# Side-chain replacements in a minibinder against RecO

## The starting design

The target was the DNA repair protein RecO from a Gammaproteobacteria bacterium, and the binder was a 67-residue protein with three helices.

Target sequence: MRFFCRLLHNHEEHKALYKNYQDTLIALQGDGNMEVILRKFELSLLAELGYAINLDEDYLSHQPIDVDCYYRFTPDVGFELTEQTEDDEQNARVFRGKDLIALRDFDLKEKSTATAAKRLLRLALGAHLGEKPLNSRTLFGGQR

Starting binder sequence: QSSKEEKKALVEFFEKVEKAIIIEGDEDALEEVEEYAAEIKSPLGIDSESLLFFLKIILKILEENKQ

All structures and effects on binding were computed, not measured.

Binder helix 1 lay along a largely nonpolar target surface formed by Y21, L25, L28, M34 and L38. Helix 3 reached target L38, F41, L125 and L129 and the loop residues L134 and L139. Beside these, binder D47 and S50 made polar contacts with target K118 and R122. Each mutant carried one replacement and was compared with the current lead, initially the starting design.

## The phenylalanines of helix 3

F53I replaced a ring that rested against target R122, L125 and L129. The calculation disfavored the mutant and gave no reliable binding mode. Isoleucine is also hydrophobic, but it probably lacked the reach and flat face needed to cover both leucines and the arginine stem.

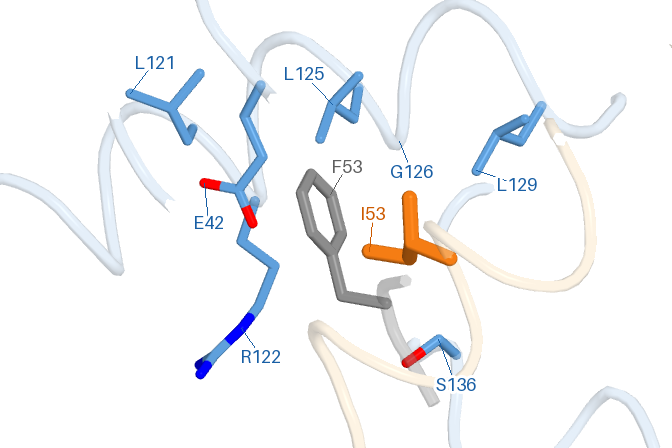
F53I near target R122, L125 and L129, with the old side chain in gray, the new one in orange and target residues in blue. These views use one predicted model apiece and draw its polar contacts as dashes; the text goes by what most predictions agree on, which may be fewer bonds.

F54G removed the neighboring ring, which touched target L38, F41 and E42. This was predicted to impair binding, and the complex could not be modelled with confidence. Glycine likely left a gap at the interface and made the helix less stable.

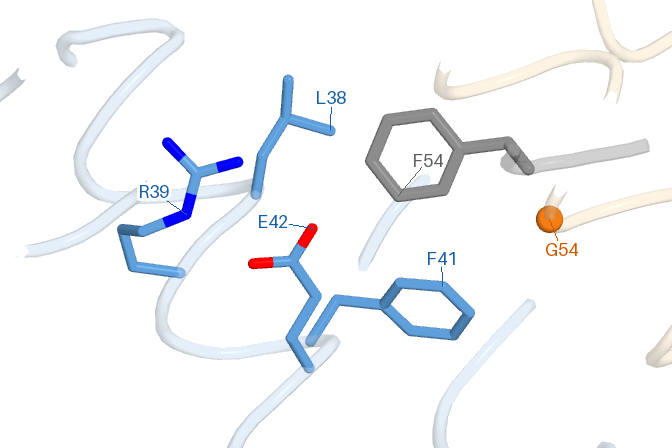
F54G, laid onto the earlier pose, with target L38, F41 and E42.

## Position 18 in helix 1 and position 55 in helix 3

E18R reversed the charge of a helix 1 residue that hydrogen-bonded to target Y21. Predicted binding was essentially unchanged, and the starting design remained the lead. The arginine only grazed target Y21 and L25, and the binder shifted. Binder F14 gained target L38 and F41, and E15 gained L25, while L52 lost L139. These gains may have offset the losses.

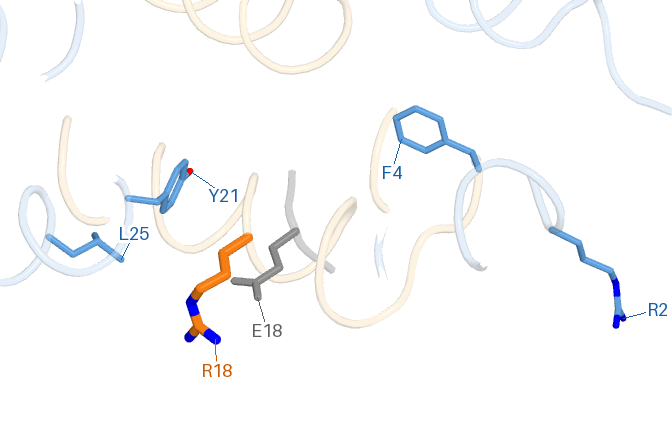
E18R with target Y21 and L25.

E18V put a small nonpolar group in place of the same hydrogen-bonding glutamate. The mutant was disfavored by the calculation, and its placement was uncertain. Valine cannot bond to the hydroxyl of target Y21 and is a poorer helix former, either of which could have mattered.

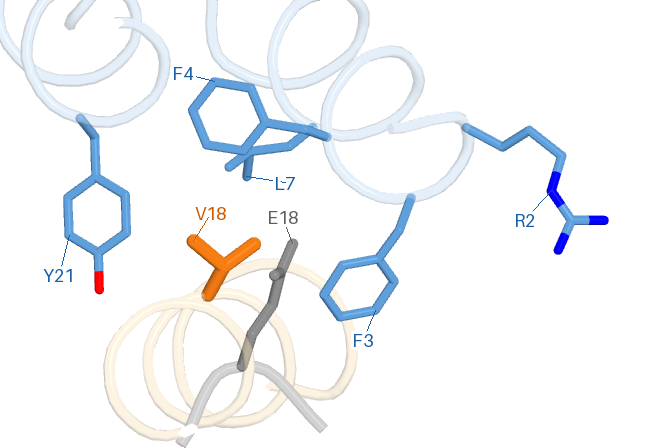
E18V with target F3, F4 and Y21.

L55I changed a helix 3 leucine that had no consistent contact with the target. The replacement was predicted to improve binding greatly, and this mutant became the current lead. I55 met target L134 and L139. Elsewhere, binder E18 settled against target Y18 and Y21 and S48 reached F140, although F54 lost E42. Isoleucine branches closer to the backbone than leucine, a shape that apparently fitted the target's hydrophobic loop better.

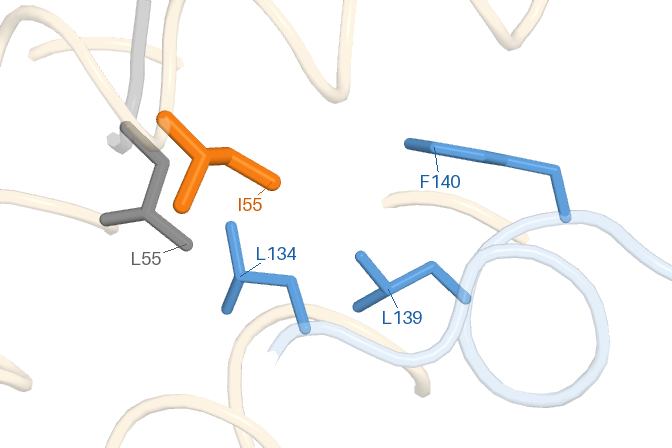
L55I with target L134, L139 and F140.

E18L was made in the new lead, where the glutamate lay against target Y18 and Y21 and hydrogen-bonded to both. The calculation strongly disfavored it, and no dependable pose emerged. Because leucine forms helices well, this result pointed to the lost hydrogen bonds more than to helix stability.

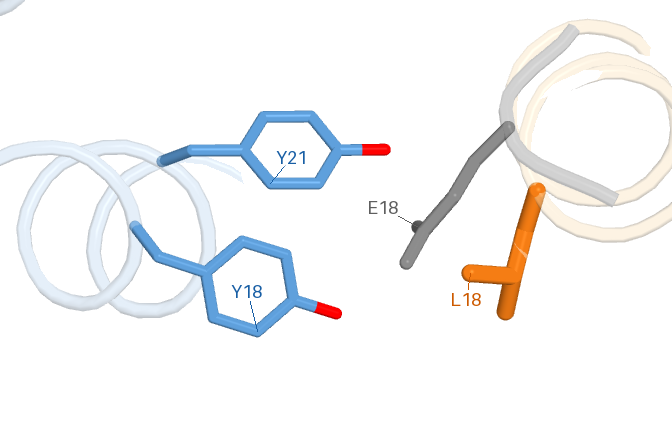
E18L, laid onto the earlier pose, with target Y18 and Y21.

E18R was then retested with I55 present, again replacing the glutamate bonded to both target tyrosines. This time it was predicted to impair binding severely. Arginine touched only target Y21, and the binder moved. Binder F14, E15 and V17 gained contacts, but S2 lost its bond to the target M34 backbone, and E34 and A37 parted from target L139 and F140, respectively. A replacement that was neutral earlier probably became costly because the glutamate now served two tyrosines.

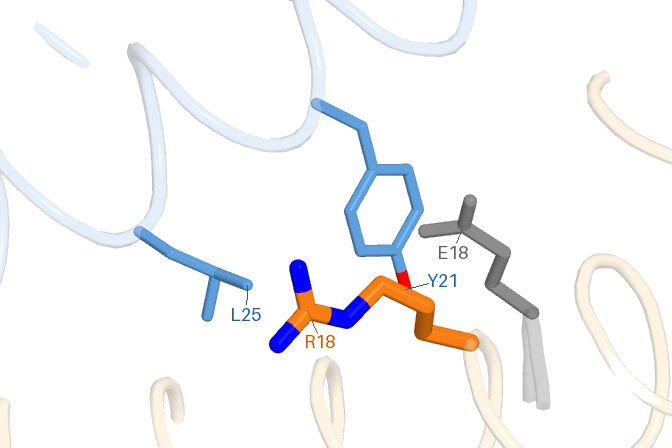
E18R with target Y21 and L25, the old binder laid onto the new pose.

## Hydrophobic side chains of helices 1 and 3

V11I added one carbon to a helix 1 valine in contact with target L28. The mutant was heavily disfavored by the calculation and could not be positioned reliably. The site may have had no room for the extra bulk, though the contacts alone did not establish this.

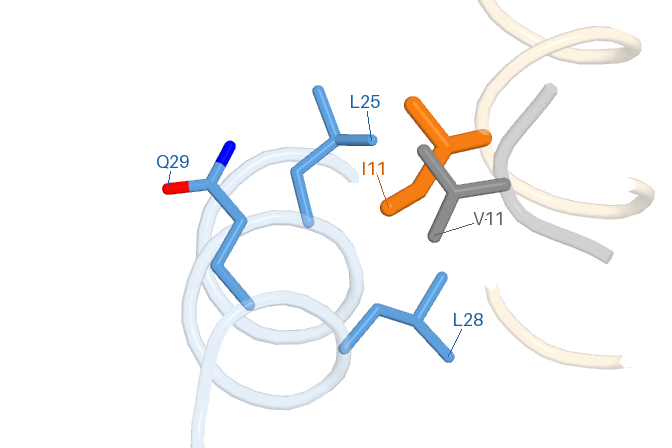
V11I with target L25, L28 and Q29.

F14Y added a hydroxyl to a ring nestled among target Y21, L25, L28 and L38, at a position whose backbone also hydrogen-bonded to Y21. A large loss of binding was predicted, with no well-defined complex. Burying a polar group among leucines was the likely penalty.

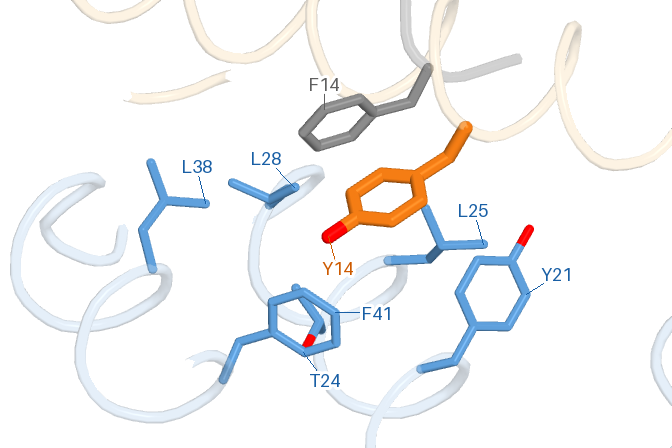
F14Y with target Y21, L25, L28 and L38.

L51I altered a helix 3 leucine that leaned on target F140. The calculation disfavored this by a wide margin and left the pose unresolved. Moving the branch toward the backbone may have spoiled the fit against the ring. The exchange that had helped at position 55 thus did not transfer one turn along the helix.

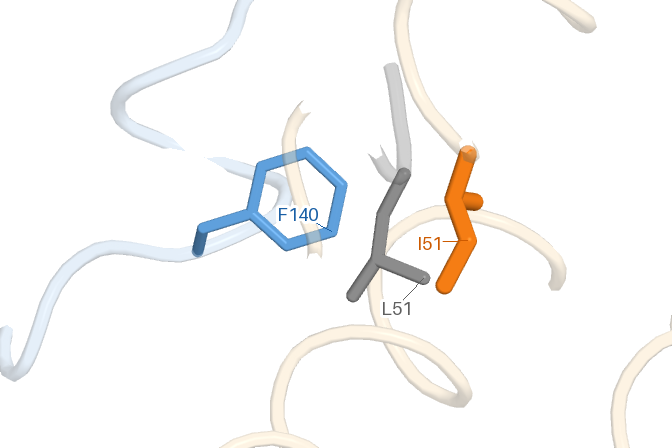
L51I, laid onto the earlier pose, with target F140.

## Helix 2, helix 3 and the loop between them

E35H replaced a helix 2 glutamate with no persistent target contact. The calculation was indifferent to it, and the lead was kept. Histidine made no lasting contact either, consistent with a position outside the interface. Binder I57 lost target L45 and E64 lost a backbone hydrogen bond to target H14, at no evident cost.

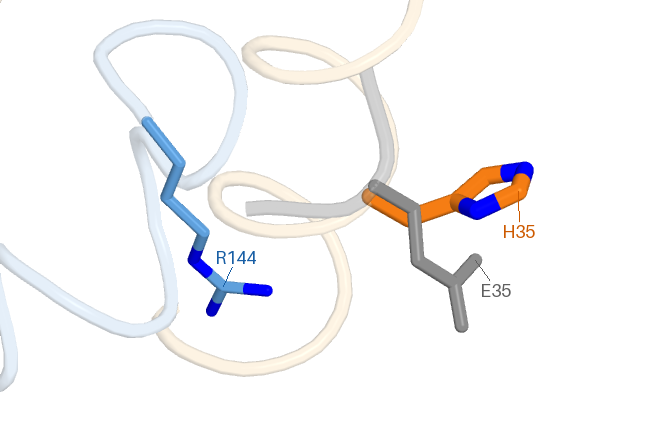
E35H with target R144.

E63R reversed a charge late in helix 3, where the glutamate only brushed target K132. Binding was predicted to be sharply impaired, and no trustworthy pose was found. Repulsion from the lysine was a possible cause, but so light a contact did not readily explain so large an effect.

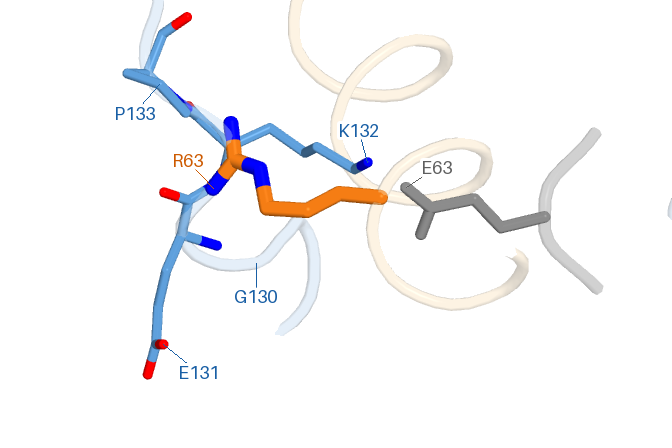
E63R, laid onto the earlier pose, with target E131, K132 and P133.

I55N placed an amide where isoleucine met target L134 and L139. The calculation strongly disfavored the mutant, whose binding mode was uncertain. Asparagine presumably suited the two target leucines poorly. Together with L55I, this suggested that the position needed both nonpolar character and a particular shape.

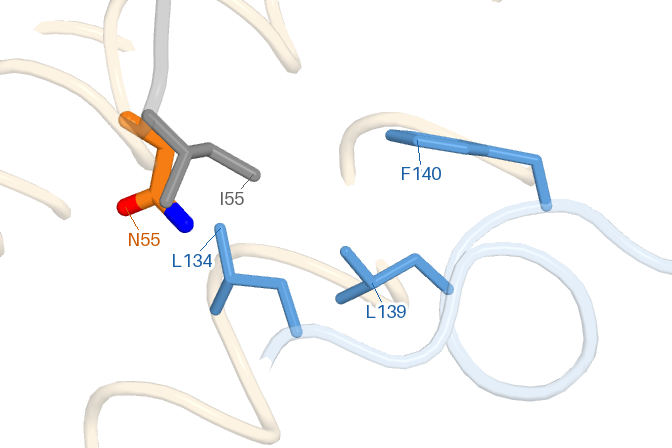
I55N, laid onto the earlier pose, with target L134, L139 and F140.

D47N neutralized the loop aspartate that formed a salt bridge with target K118. It was predicted to impair binding substantially. The binder adopted a different pose, in which N47 hydrogen-bonded to target E42 and the K118 backbone and touched R122. These contacts apparently did not make up for the charge pair, which may have helped orient the binder.

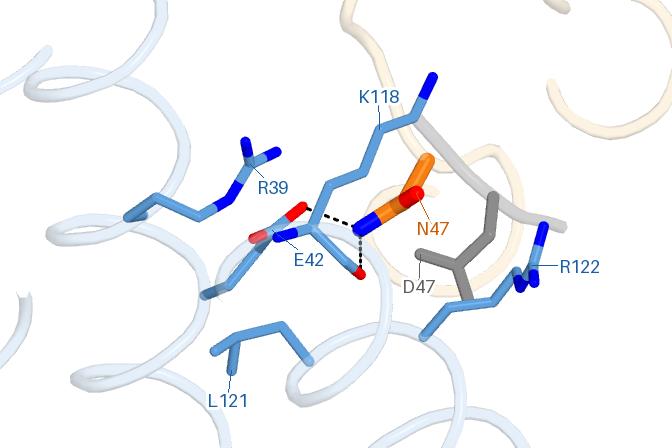
D47N with target E42, K118 and R122, the old binder laid onto the new pose.

## The surface around target M34 and L38, and the F140 loop

L10I reshaped a helix 1 leucine that sat against target L28, M34 and L38. The mutant was strongly disfavored by the calculation and had no convincing placement. Leucine's more distant branch probably reached into this cluster in a way that isoleucine could not.

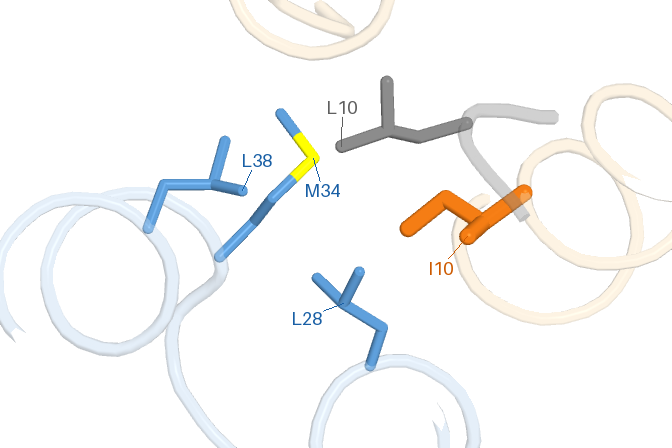
L10I with target L28, M34 and L38.

K7R kept the charge of a lysine that ran along target L28 and M34 and hydrogen-bonded to the backbone of G30 and G32. The prediction was a severe impairment of binding, without a credible pose. Lysine's compact amino group likely fitted this target turn better than a broad guanidinium group.

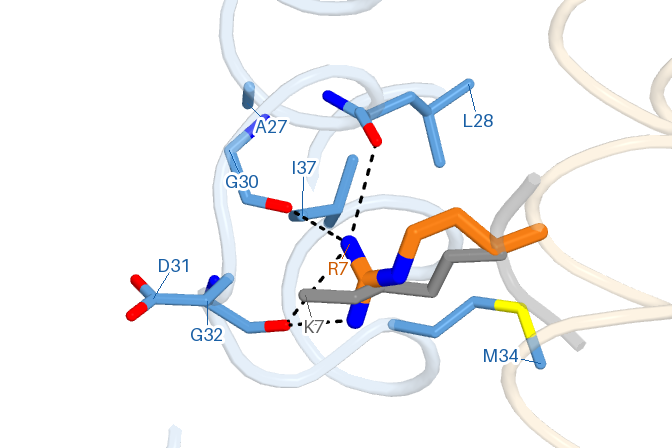
K7R with target L28, G30, G32 and M34.

A37G removed a helix 2 methyl group that touched target F140. The calculation favored this mutant, and it became the current lead. Glycine made only faint contact with the ring, but binder F13 now reached target F140, I21 reached L134 and E6 reached M34. Binder S2 lost its contacts with target M34, and L10 lost L28. Removing the methyl may have let the target loop settle closer, outweighing the usual cost of glycine in a helix.

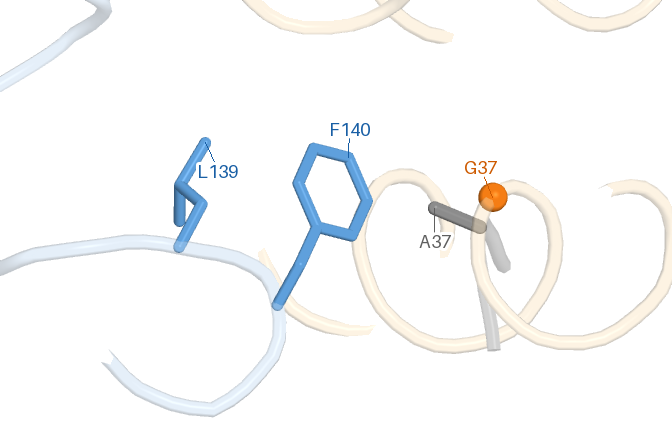
A37G with target L139 and F140.

F54G was repeated in this lead, where the ring's only steady partner was target L38. The calculation disfavored it strongly, again yielding no reliable complex. Even with fewer partners, the phenylalanine appeared necessary to fill space or support helix 3.

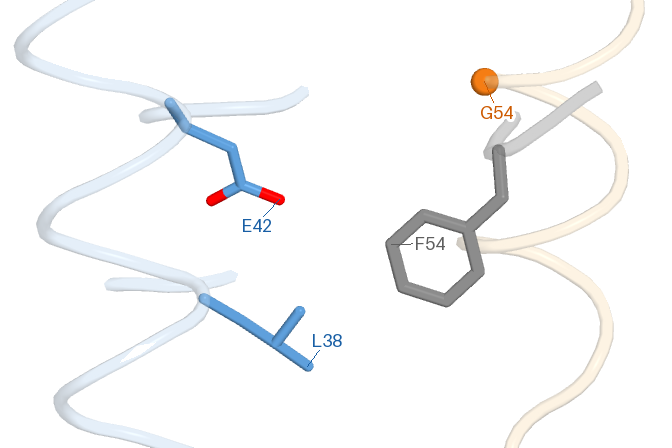
F54G, laid onto the earlier pose, with target L38 and E42.

K7R was also repeated, with the lysine still touching target L28 and M34 and bonded to the G30 and G32 backbone. Once more it was predicted to impair binding greatly, and the pose was indeterminate. Agreement across two backgrounds suggested that geometry mattered here beyond charge alone.

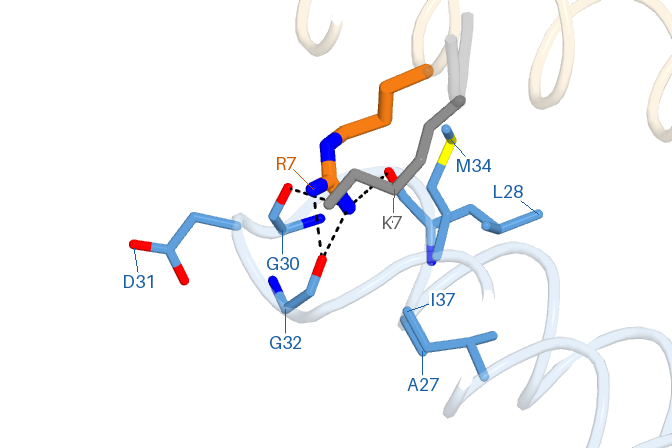
K7R in the A37G background with target L28, G30, G32 and M34.

## The resulting complex

The best design was the double mutant A37G/L55I. It was strongly favored over the starting design by the calculation, and its interface was modelled with confidence.

Final binder sequence: QSSKEEKKALVEFFEKVEKAIIIEGDEDALEEVEEYGAEIKSPLGIDSESLLFFIKIILKILEENKQ

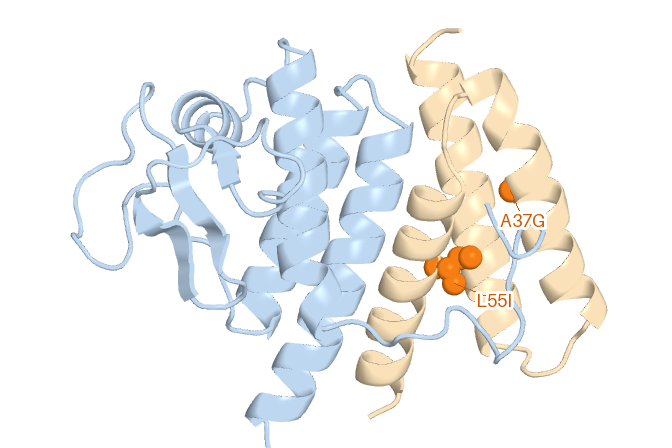
The final complex, with the target in pale blue, the binder in pale orange and the replaced positions 37 and 55 as orange spheres.

## What the target wants from a binder

The predictions favored a closely fitted hydrophobic interface. Against target Y21, L25, L28 and L38, they preferred binder L10, V11 and F14 to even near relatives. In helix 3, they favored phenylalanine at position 53, over target R122, L125 and L129, and at position 54, beside target L38. Binder I57 and I61 extended this surface around target F41 but were not varied.

At the target loop containing P133, L134 and F140, the preferred binder residues were isoleucine at 55, leucine at 51 and glycine at 37. The largest predicted gain came from changing side-chain shape here without adding size.

Among polar residues, the calculation favored binder K7 for the backbone of target G30 and G32, and E18 for target Y18 and Y21. It also favored acidic residues at 47 and 63, although neither made a steady contact in the final model. Position 35 tolerated histidine.

The predictions argued against putting polar groups at binder positions 14 and 55, shrinking the helix 3 rings, or removing the acid at position 18. They also cautioned against treating leucine and isoleucine, or lysine and arginine, as interchangeable at this interface.